Scientist: A phenylalanine on a strand, with tyrosines and basic residues nearby, marks this site on small ribosomal subunit protein eS24 from Sulfolobus acidocaldarius.

The target is: MSQQIKIKVSDKVEGIVERDIQNNVANRRELYIKLFHIGSGTPSRKELVKAIASTFSTAEDLVVVKKVFTNYGSGISYARVNVYKDKDSLQKLEPQYLIGRDTGQKIKKGGKSAQKQQ

The starting antibody Fv is: VH: QITLKESGPTLVKPTQTLTLTCTFSGFSLSTSGDIDSWIRQPPGKALEWLASIFFFDLKKNNPSLKSRLTVTKDTSKNQVVLTMTNMDPVDTATYYCARDDDDDTPQPLFDIWGQGTLVTVSS VL: DIQMTQSPSSLSTSVGDRVTITCRASQDIDDNLAWYQQKPGKAPKLLIYAADNLQSGVASRFSGSGSGTDFTFTISSLQPEDVATYFCQQNYDTPFTFGQGTKLEIK

Structure prediction before any mutation:
Amino acid sequence: MSQQIKIKVSDKVEGIVERDIQNNVANRRELYIKLFHIGSGTPSRKELVKAIASTFSTAEDLVVVKKVFTNYGSGISYARVNVYKDKDSLQKLEPQYLIGRDTGQKIKKGGKSAQKQQ
Amino acid sequence: QITLKESGPTLVKPTQTLTLTCTFSGFSLSTSGDIDSWIRQPPGKALEWLASIFFFDLKKNNPSLKSRLTVTKDTSKNQVVLTMTNMDPVDTATYYCARDDDDDTPQPLFDIWGQGTLVTVSS
Amino acid sequence: DIQMTQSPSSLSTSVGDRVTITCRASQDIDDNLAWYQQKPGKAPKLLIYAADNLQSGVASRFSGSGSGTDFTFTISSLQPEDVATYFCQQNYDTPFTFGQGTKLEIK
Repeated sequence: MSQQIKIKVSDKVEGIVERDIQNNVANRRELYIKLFHIGSGTPSRKELVKAIASTFSTAEDLVVVKKVFTNYGSGISYARVNVYKDKDSLQKLEPQYLIGRDTGQKIKKGGKSAQKQQ
Repeated sequence: QITLKESGPTLVKPTQTLTLTCTFSGFSLSTSGDIDSWIRQPPGKALEWLASIFFFDLKKNNPSLKSRLTVTKDTSKNQVVLTMTNMDPVDTATYYCARDDDDDTPQPLFDIWGQGTLVTVSS
Repeated sequence: DIQMTQSPSSLSTSVGDRVTITCRASQDIDDNLAWYQQKPGKAPKLLIYAADNLQSGVASRFSGSGSGTDFTFTISSLQPEDVATYFCQQNYDTPFTFGQGTKLEIK
């Protein structure tokens, strides 16, 4: 009987947190979100950051959108999001190109896994 | 560097169940939010996407094969496993595991591939 | 399912020539198209994503263009190492689908 966390992204886009994992080693919350946007476009990463920060009462610069998969025919998207406890943990664990991508800036990836940033 | 390697039988008989394992090196599946997929290629023919497993075990199967396919992820062994039931000679193909490791786009890409393994289905 | 149709199915041309391969989707897929190279006996290699973005580490002679239903892949000056089969792939919706491939050879 636990309540599902709902995320209001816009008037036409709503999300449900389907999984919510606390990672105490990384000082972050790892979210899997199902987004419903039938009749509207896929929400931007910036829109997601704002909605998630609002939902969890945290700063936008502590939220990292890791991946969004959109099934355009269904109007459904799936997002993996990290919400950090502090900026130091975020800066240590997240690659810079993901941080820039969430703010609307495009930074090209070097072709390797983000976990192996040097 | 990240590498993927397919392993399993190279010859199966019709009606048997095929089990293929993709083993990841240089990367931990336990921290992955990316997408792992199986794709096959019959000799001289086009690539065919079989199935993907997304973060948190969200699975998508090719509808033409969906009841025959099972994909599982074992993070403790750093492996993704394909099980395909009721094999037939038309299923003879090179089977690839592939990974979407590109965070730049909202859509899946296959930017890392295993070397592939040929599976022959014959009596 | 989204059908991907490539043209031509094979192409034989000379080193230094410009190569053009087209791909048509059966429906509007916006820019959700990737191009792969597959050399004989090898796995595919991603060259271009989102119709016109060059993957890191890929030679600048490769390029892509298009949106909607019609897409083009170009090699500006063919090199001997470019002998391969080239595939387009839509990543707009599942099932993800590939073109039948274009086999490129040198005369």

Colleague: That is F69, initially surrounded by heavy F54, heavy P108, light T94 and light F96. Numbering is sequential along each chain, and residues without a heavy or light label are the target's. All structures and binding effects here are computed, not measured, reflecting how a prediction rates the interface.

Scientist: With the start as our baseline, what about heavy D103->M / light N32->M? The aspartate grazes K66, K67 and L98, and the asparagine grazes Y72.

Colleague: The design is probably inferior by the score. Neither methionine can be placed reliably, so the cause is unclear.

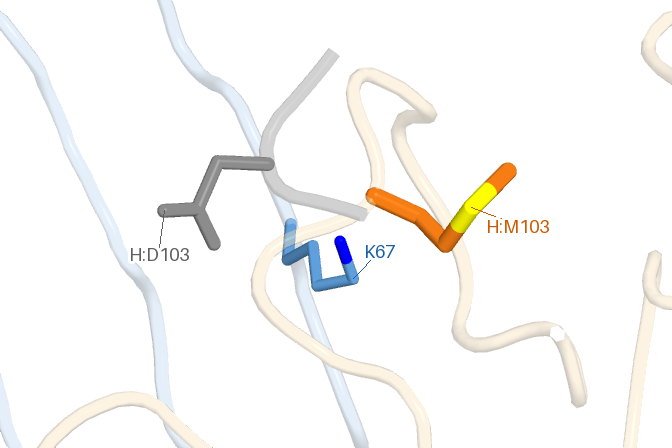
Heavy D103->M near K67, with the old binder overlaid on the new pose, old side chain gray, new orange and target blue. Here and below, any dashes link polar atoms that lie close in one sampled model; the description keeps to bonds found in a majority of the models.

Scientist: And heavy K60->L / light D30->S? The lysine brushes N71 and Y78, while the aspartate has no lasting partner.

Colleague: It is predicted to be harmless but no better, so the baseline stays. The pose shifts, the leucine meets F69 and N71, and the serine remains unengaged.

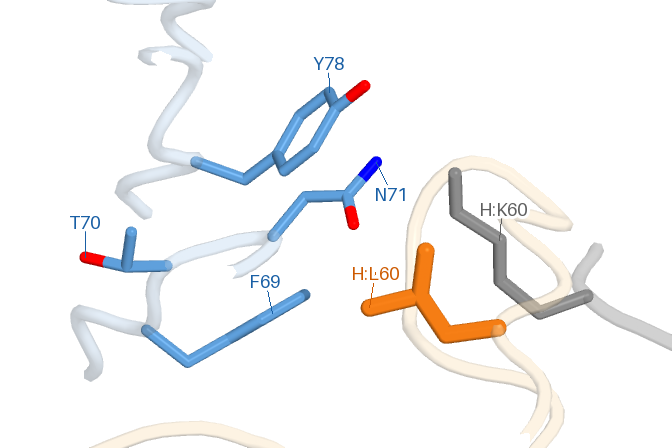
Heavy K60->L beside F69, N71 and Y78.

Scientist: What of heavy G26->E / heavy F56->L? Only the phenylalanine, in CDR-H2, has steady contacts, with R19 and Y32.

Colleague: Expected affinity is about unchanged, and neither is kept. The glutamate finds no partner, while the leucine reaches E18 and Y78 in a shifted pose, perhaps an even trade.

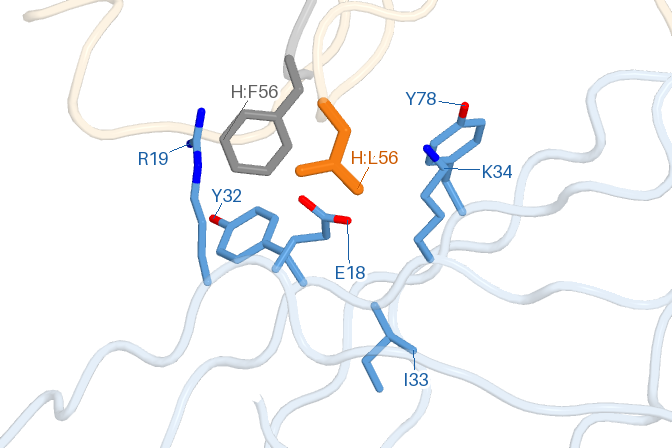
Heavy F56->L, overlaid, near E18, R19, Y32 and Y78.

Scientist: Heavy L58 rests on Y78, and heavy P106 in CDR-H3 skims R45 and V68. How does heavy L58->F / heavy P106->E fare?

Colleague: It is predicted to be harmful. The pose is uncertain, so lost proline rigidity is only a guess.

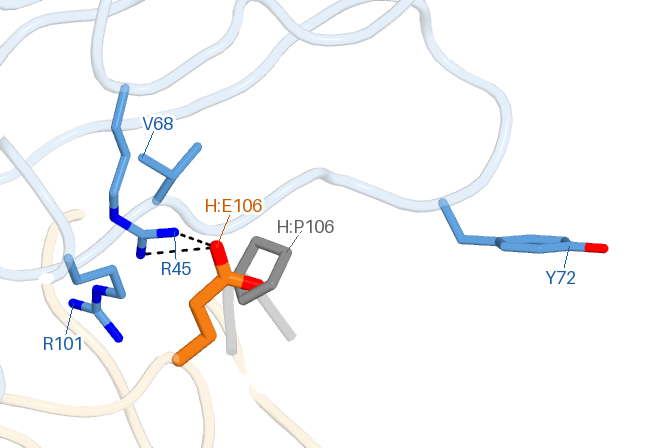
Heavy P106->E near R45 and V68.

Scientist: And heavy F55->W / heavy K60->Q, in CDR-H2? The phenylalanine lies against Y32, Y78, A79 and R80; the lysine only brushes N71 and Y78.

Colleague: This design is superior by the score and becomes the baseline. In a shifted pose, tryptophan keeps those partners and adds K67 and F69, while glutamine touches F69 and hydrogen-bonds to N71. The broader ring, the amide pairing or both may contribute.

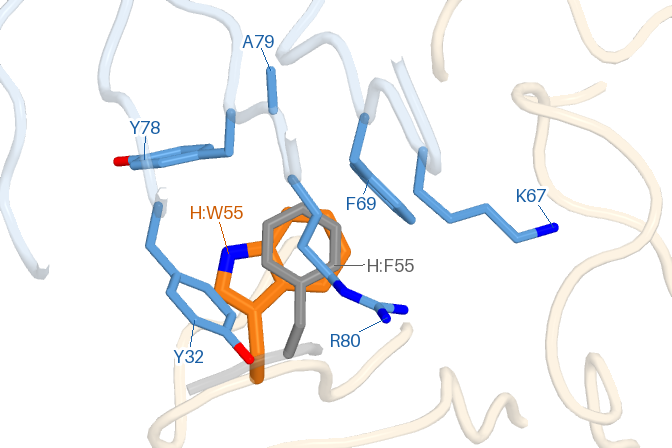
Heavy F55->W among Y32, K67, F69, Y78 and R80.

Scientist: Heavy F56 now contacts R19, I21 and Y32, and heavy P106 touches R45 and pairs backbones with V68. What about heavy F56->M / heavy P106->W?

Colleague: That is expected to reduce affinity. Methionine trades I21 for E18, and tryptophan retains the V68 bond. The pose moves, possibly to fit the bulk, and heavy Q60 loses its bond to N71.

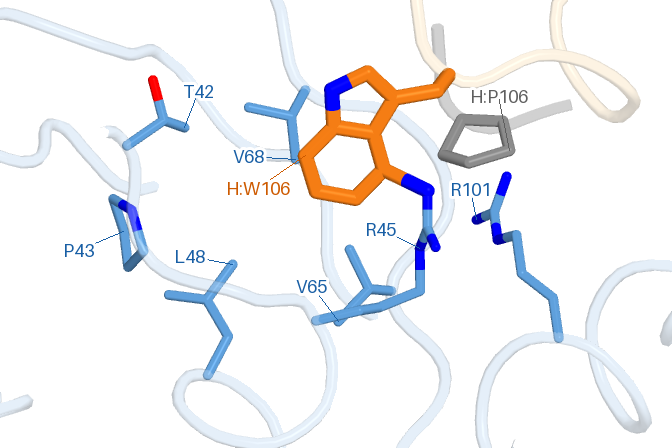
Heavy P106->W near R45, V68 and R101.

Scientist: Suppose heavy F56->E / heavy T105->R, replacing that same phenylalanine and a threonine that touches Y97 and makes a backbone hydrogen bond to K67?

Colleague: It is far inferior by the score, with no dependable pose. Glutamate may sacrifice packing, and arginine may suit this basic patch poorly, but no contacts confirm either idea.

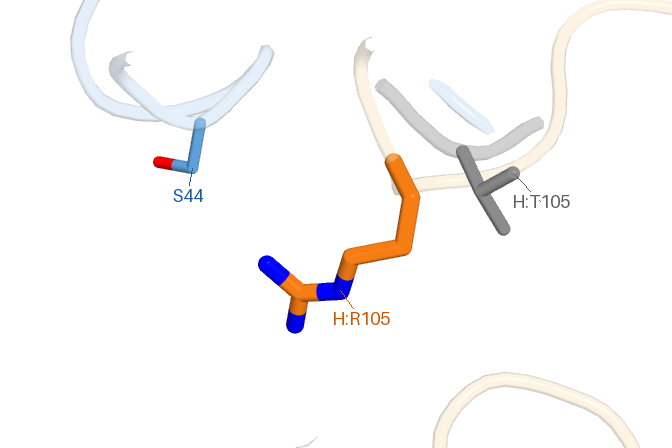
Heavy T105->R, overlaid, near S44.

Scientist: What about heavy T105->S / light D93->S? The threonine engages K67 and Y97; the CDR-L3 aspartate hydrogen-bonds to T42 and lies against T70 and Y72.

Colleague: This is expected to enhance affinity greatly, and both join the baseline. The serines keep the K67 bond and the T70 and Y72 packing, while heavy D102 gains a backbone bond to K67. Smaller side chains may let the loops settle, though their contributions cannot be separated.

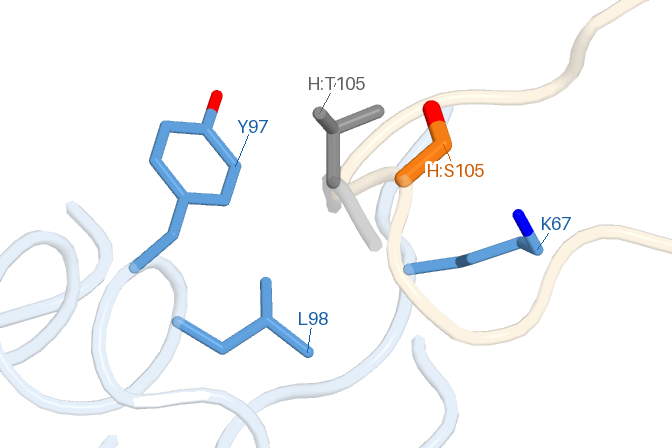
Heavy T105->S beside K67, Y97 and L98.

Scientist: And heavy W55->F / light N53->S? The tryptophan spans Y32, K67, F69 and Y78 through R80; the asparagine touches Y97 and K109.

Colleague: The pair is predicted to be very harmful. Phenylalanine loses K67 and R80, and serine hydrogen-bonds to K106 instead of packing. Either loss could matter.

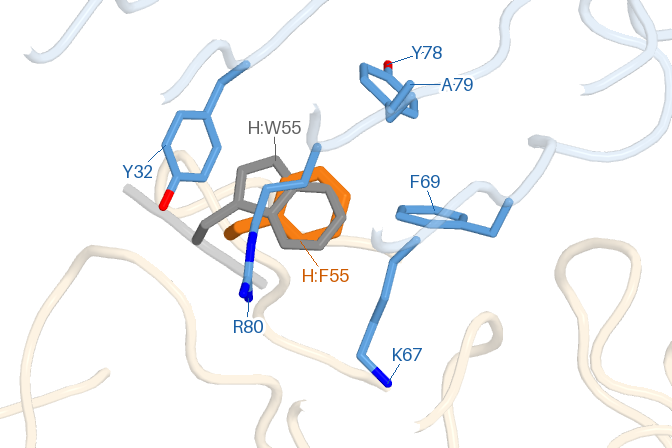
Heavy W55->F among Y32, K67, F69 and R80.

Scientist: How about heavy W55->F / light S93->D, changing that tryptophan and the serine against T70 and Y72?

Colleague: By the score, it is far inferior. The pose shifts, phenylalanine holds only Y78 and R80, and aspartate only Y72. Both designs removing tryptophan suggest its larger ring matters, although neither isolates it.

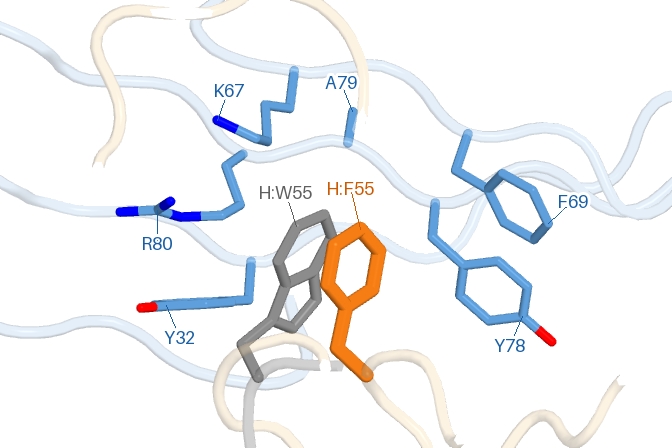
Heavy W55->F near Y32, Y78 and R80.

Scientist: What does heavy Q107->L / light S56->H do? The glutamine has a backbone bond to K67, and the serine has no regular partner.

Colleague: It is expected to reduce affinity. Leucine keeps that bond and histidine stays free, but heavy D102 and heavy D103 lose backbone bonds to K67 and K66, suggesting a disturbed CDR-H3.

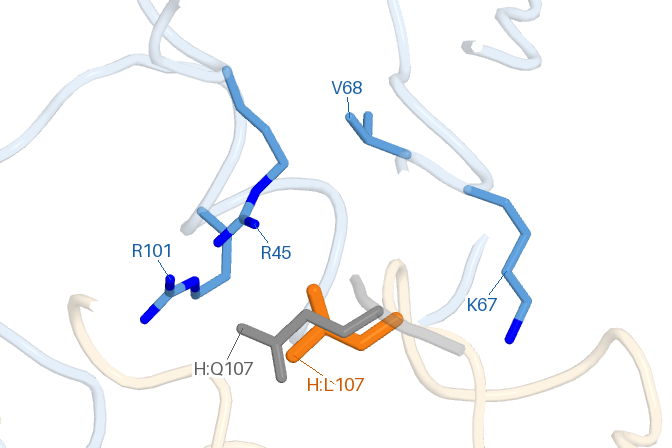
Heavy Q107->L near R45, K67 and V68.

Scientist: Heavy F54 sits on F69, and light D52 forms a salt bridge with K106. And with heavy F54->L / light D52->S?

Colleague: The design is slightly superior by the score and becomes the baseline. The bridge disappears, but leucine touches both F69 and Y78, and heavy I35 and heavy S52 reach F69. Leucine may leave its neighbors room to close in.

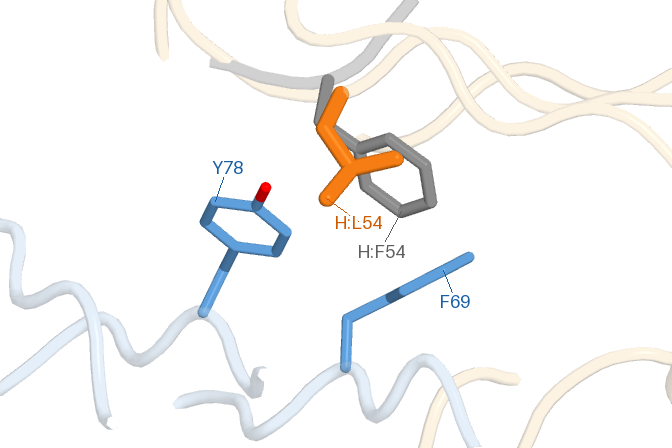
Heavy F54->L beside F69 and Y78.

Scientist: What of heavy S105->E / light S56->W? The former serine has the backbone bond to K67; the latter makes no steady contact.

Colleague: It is predicted to be harmful. Glutamate keeps the bond and adds a K109 salt bridge, while tryptophan finds no partner. However, the pose shifts, and heavy D102 and heavy Q107 lose their K67 bonds, which may outweigh the new bridge.

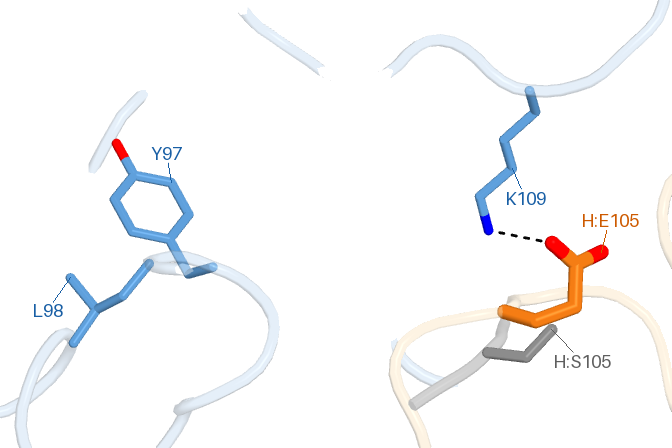
Heavy S105->E near Y97, L98 and K109.

Scientist: And heavy L54->F / heavy Q60->L? Both old residues touch F69; the leucine also meets Y78, and the glutamine hydrogen-bonds to N71.

Colleague: That is inferior by the score. Phenylalanine contacts only F69, and the new leucine touches N71 without bonding. Since leucine there appears tolerable in place of lysine, the cost may be glutamine's lost bond or looser packing around F69.

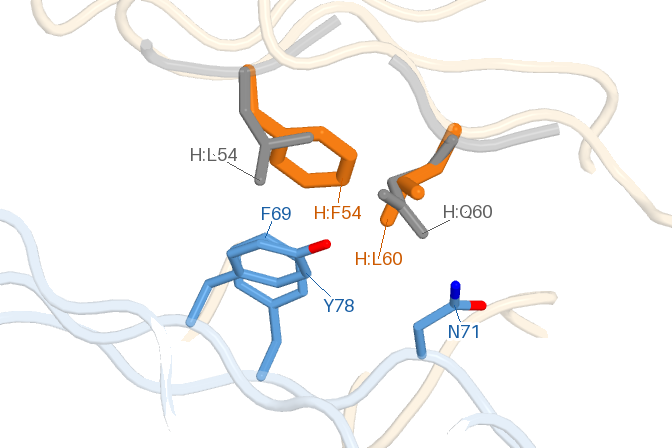
Heavy L54->F / heavy Q60->L beside F69, N71 and Y78.

Scientist: How does heavy S105->G / light N32->Q compare? The serine bonds to K67, and the asparagine grazes R45 and R101.

Colleague: These mutations are expected to reduce affinity. Glycine makes backbone bonds to K67 and Y97, glutamine has no stable contact, and heavy P106 leaves R45 and L98. Glycine's flexibility may loosen the loop.

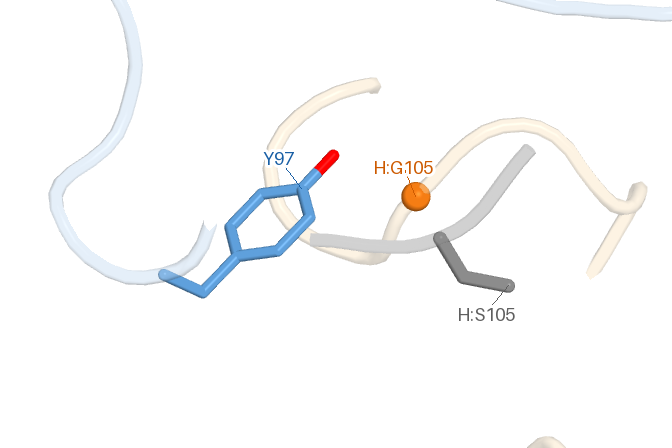
Heavy S105->G, overlaid, near Y97.

Scientist: Which design is best overall?

Colleague: The one carrying heavy F54->L / heavy F55->W / heavy K60->Q / heavy T105->S / light D52->S / light D93->S. It is far superior to the start by the score, with a confidently predicted interface.

Its sequence is: VH: QITLKESGPTLVKPTQTLTLTCTFSGFSLSTSGDIDSWIRQPPGKALEWLASILWFDLKQNNPSLKSRLTVTKDTSKNQVVLTMTNMDPVDTATYYCARDDDDDSPQPLFDIWGQGTLVTVSS VL: DIQMTQSPSSLSTSVGDRVTITCRASQDIDDNLAWYQQKPGKAPKLLIYAASNLQSGVASRFSGSGSGTDFTFTISSLQPEDVATYFCQQNYSTPFTFGQGTKLEIK

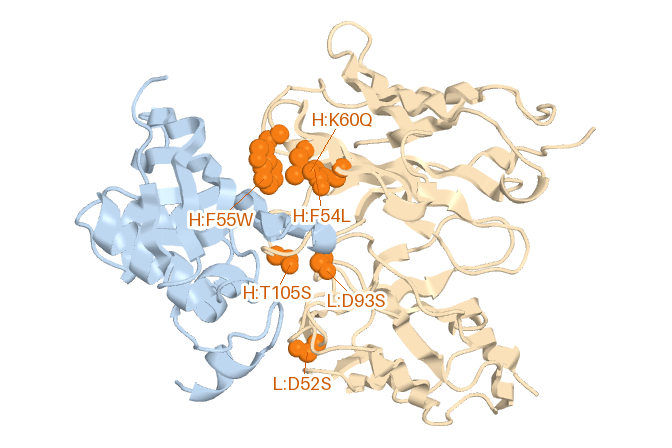
The final complex, with target pale blue, binder pale orange and mutated side chains as orange spheres.

Scientist: So what does this target want from a binder?

Colleague: The predictions favor close packing around F69 and Y78: a broad tryptophan at heavy 55, leucine at heavy 54, and glutamine at heavy 60 to hydrogen-bond with N71, supported by heavy P108, light T94 and light F96 on F69. They also favor an acidic CDR-H3 that meets K66, K67 and K109 while keeping its backbone bonds to K67 and V68, with proline at heavy 106 and small serines at heavy 105 and light 93.

They disfavor shrinking heavy 55, replacing heavy P106, or putting charge or glycine at heavy 105, and an extra salt bridge does not guarantee a gain. Because every mutation comes paired, these preferences remain inferences.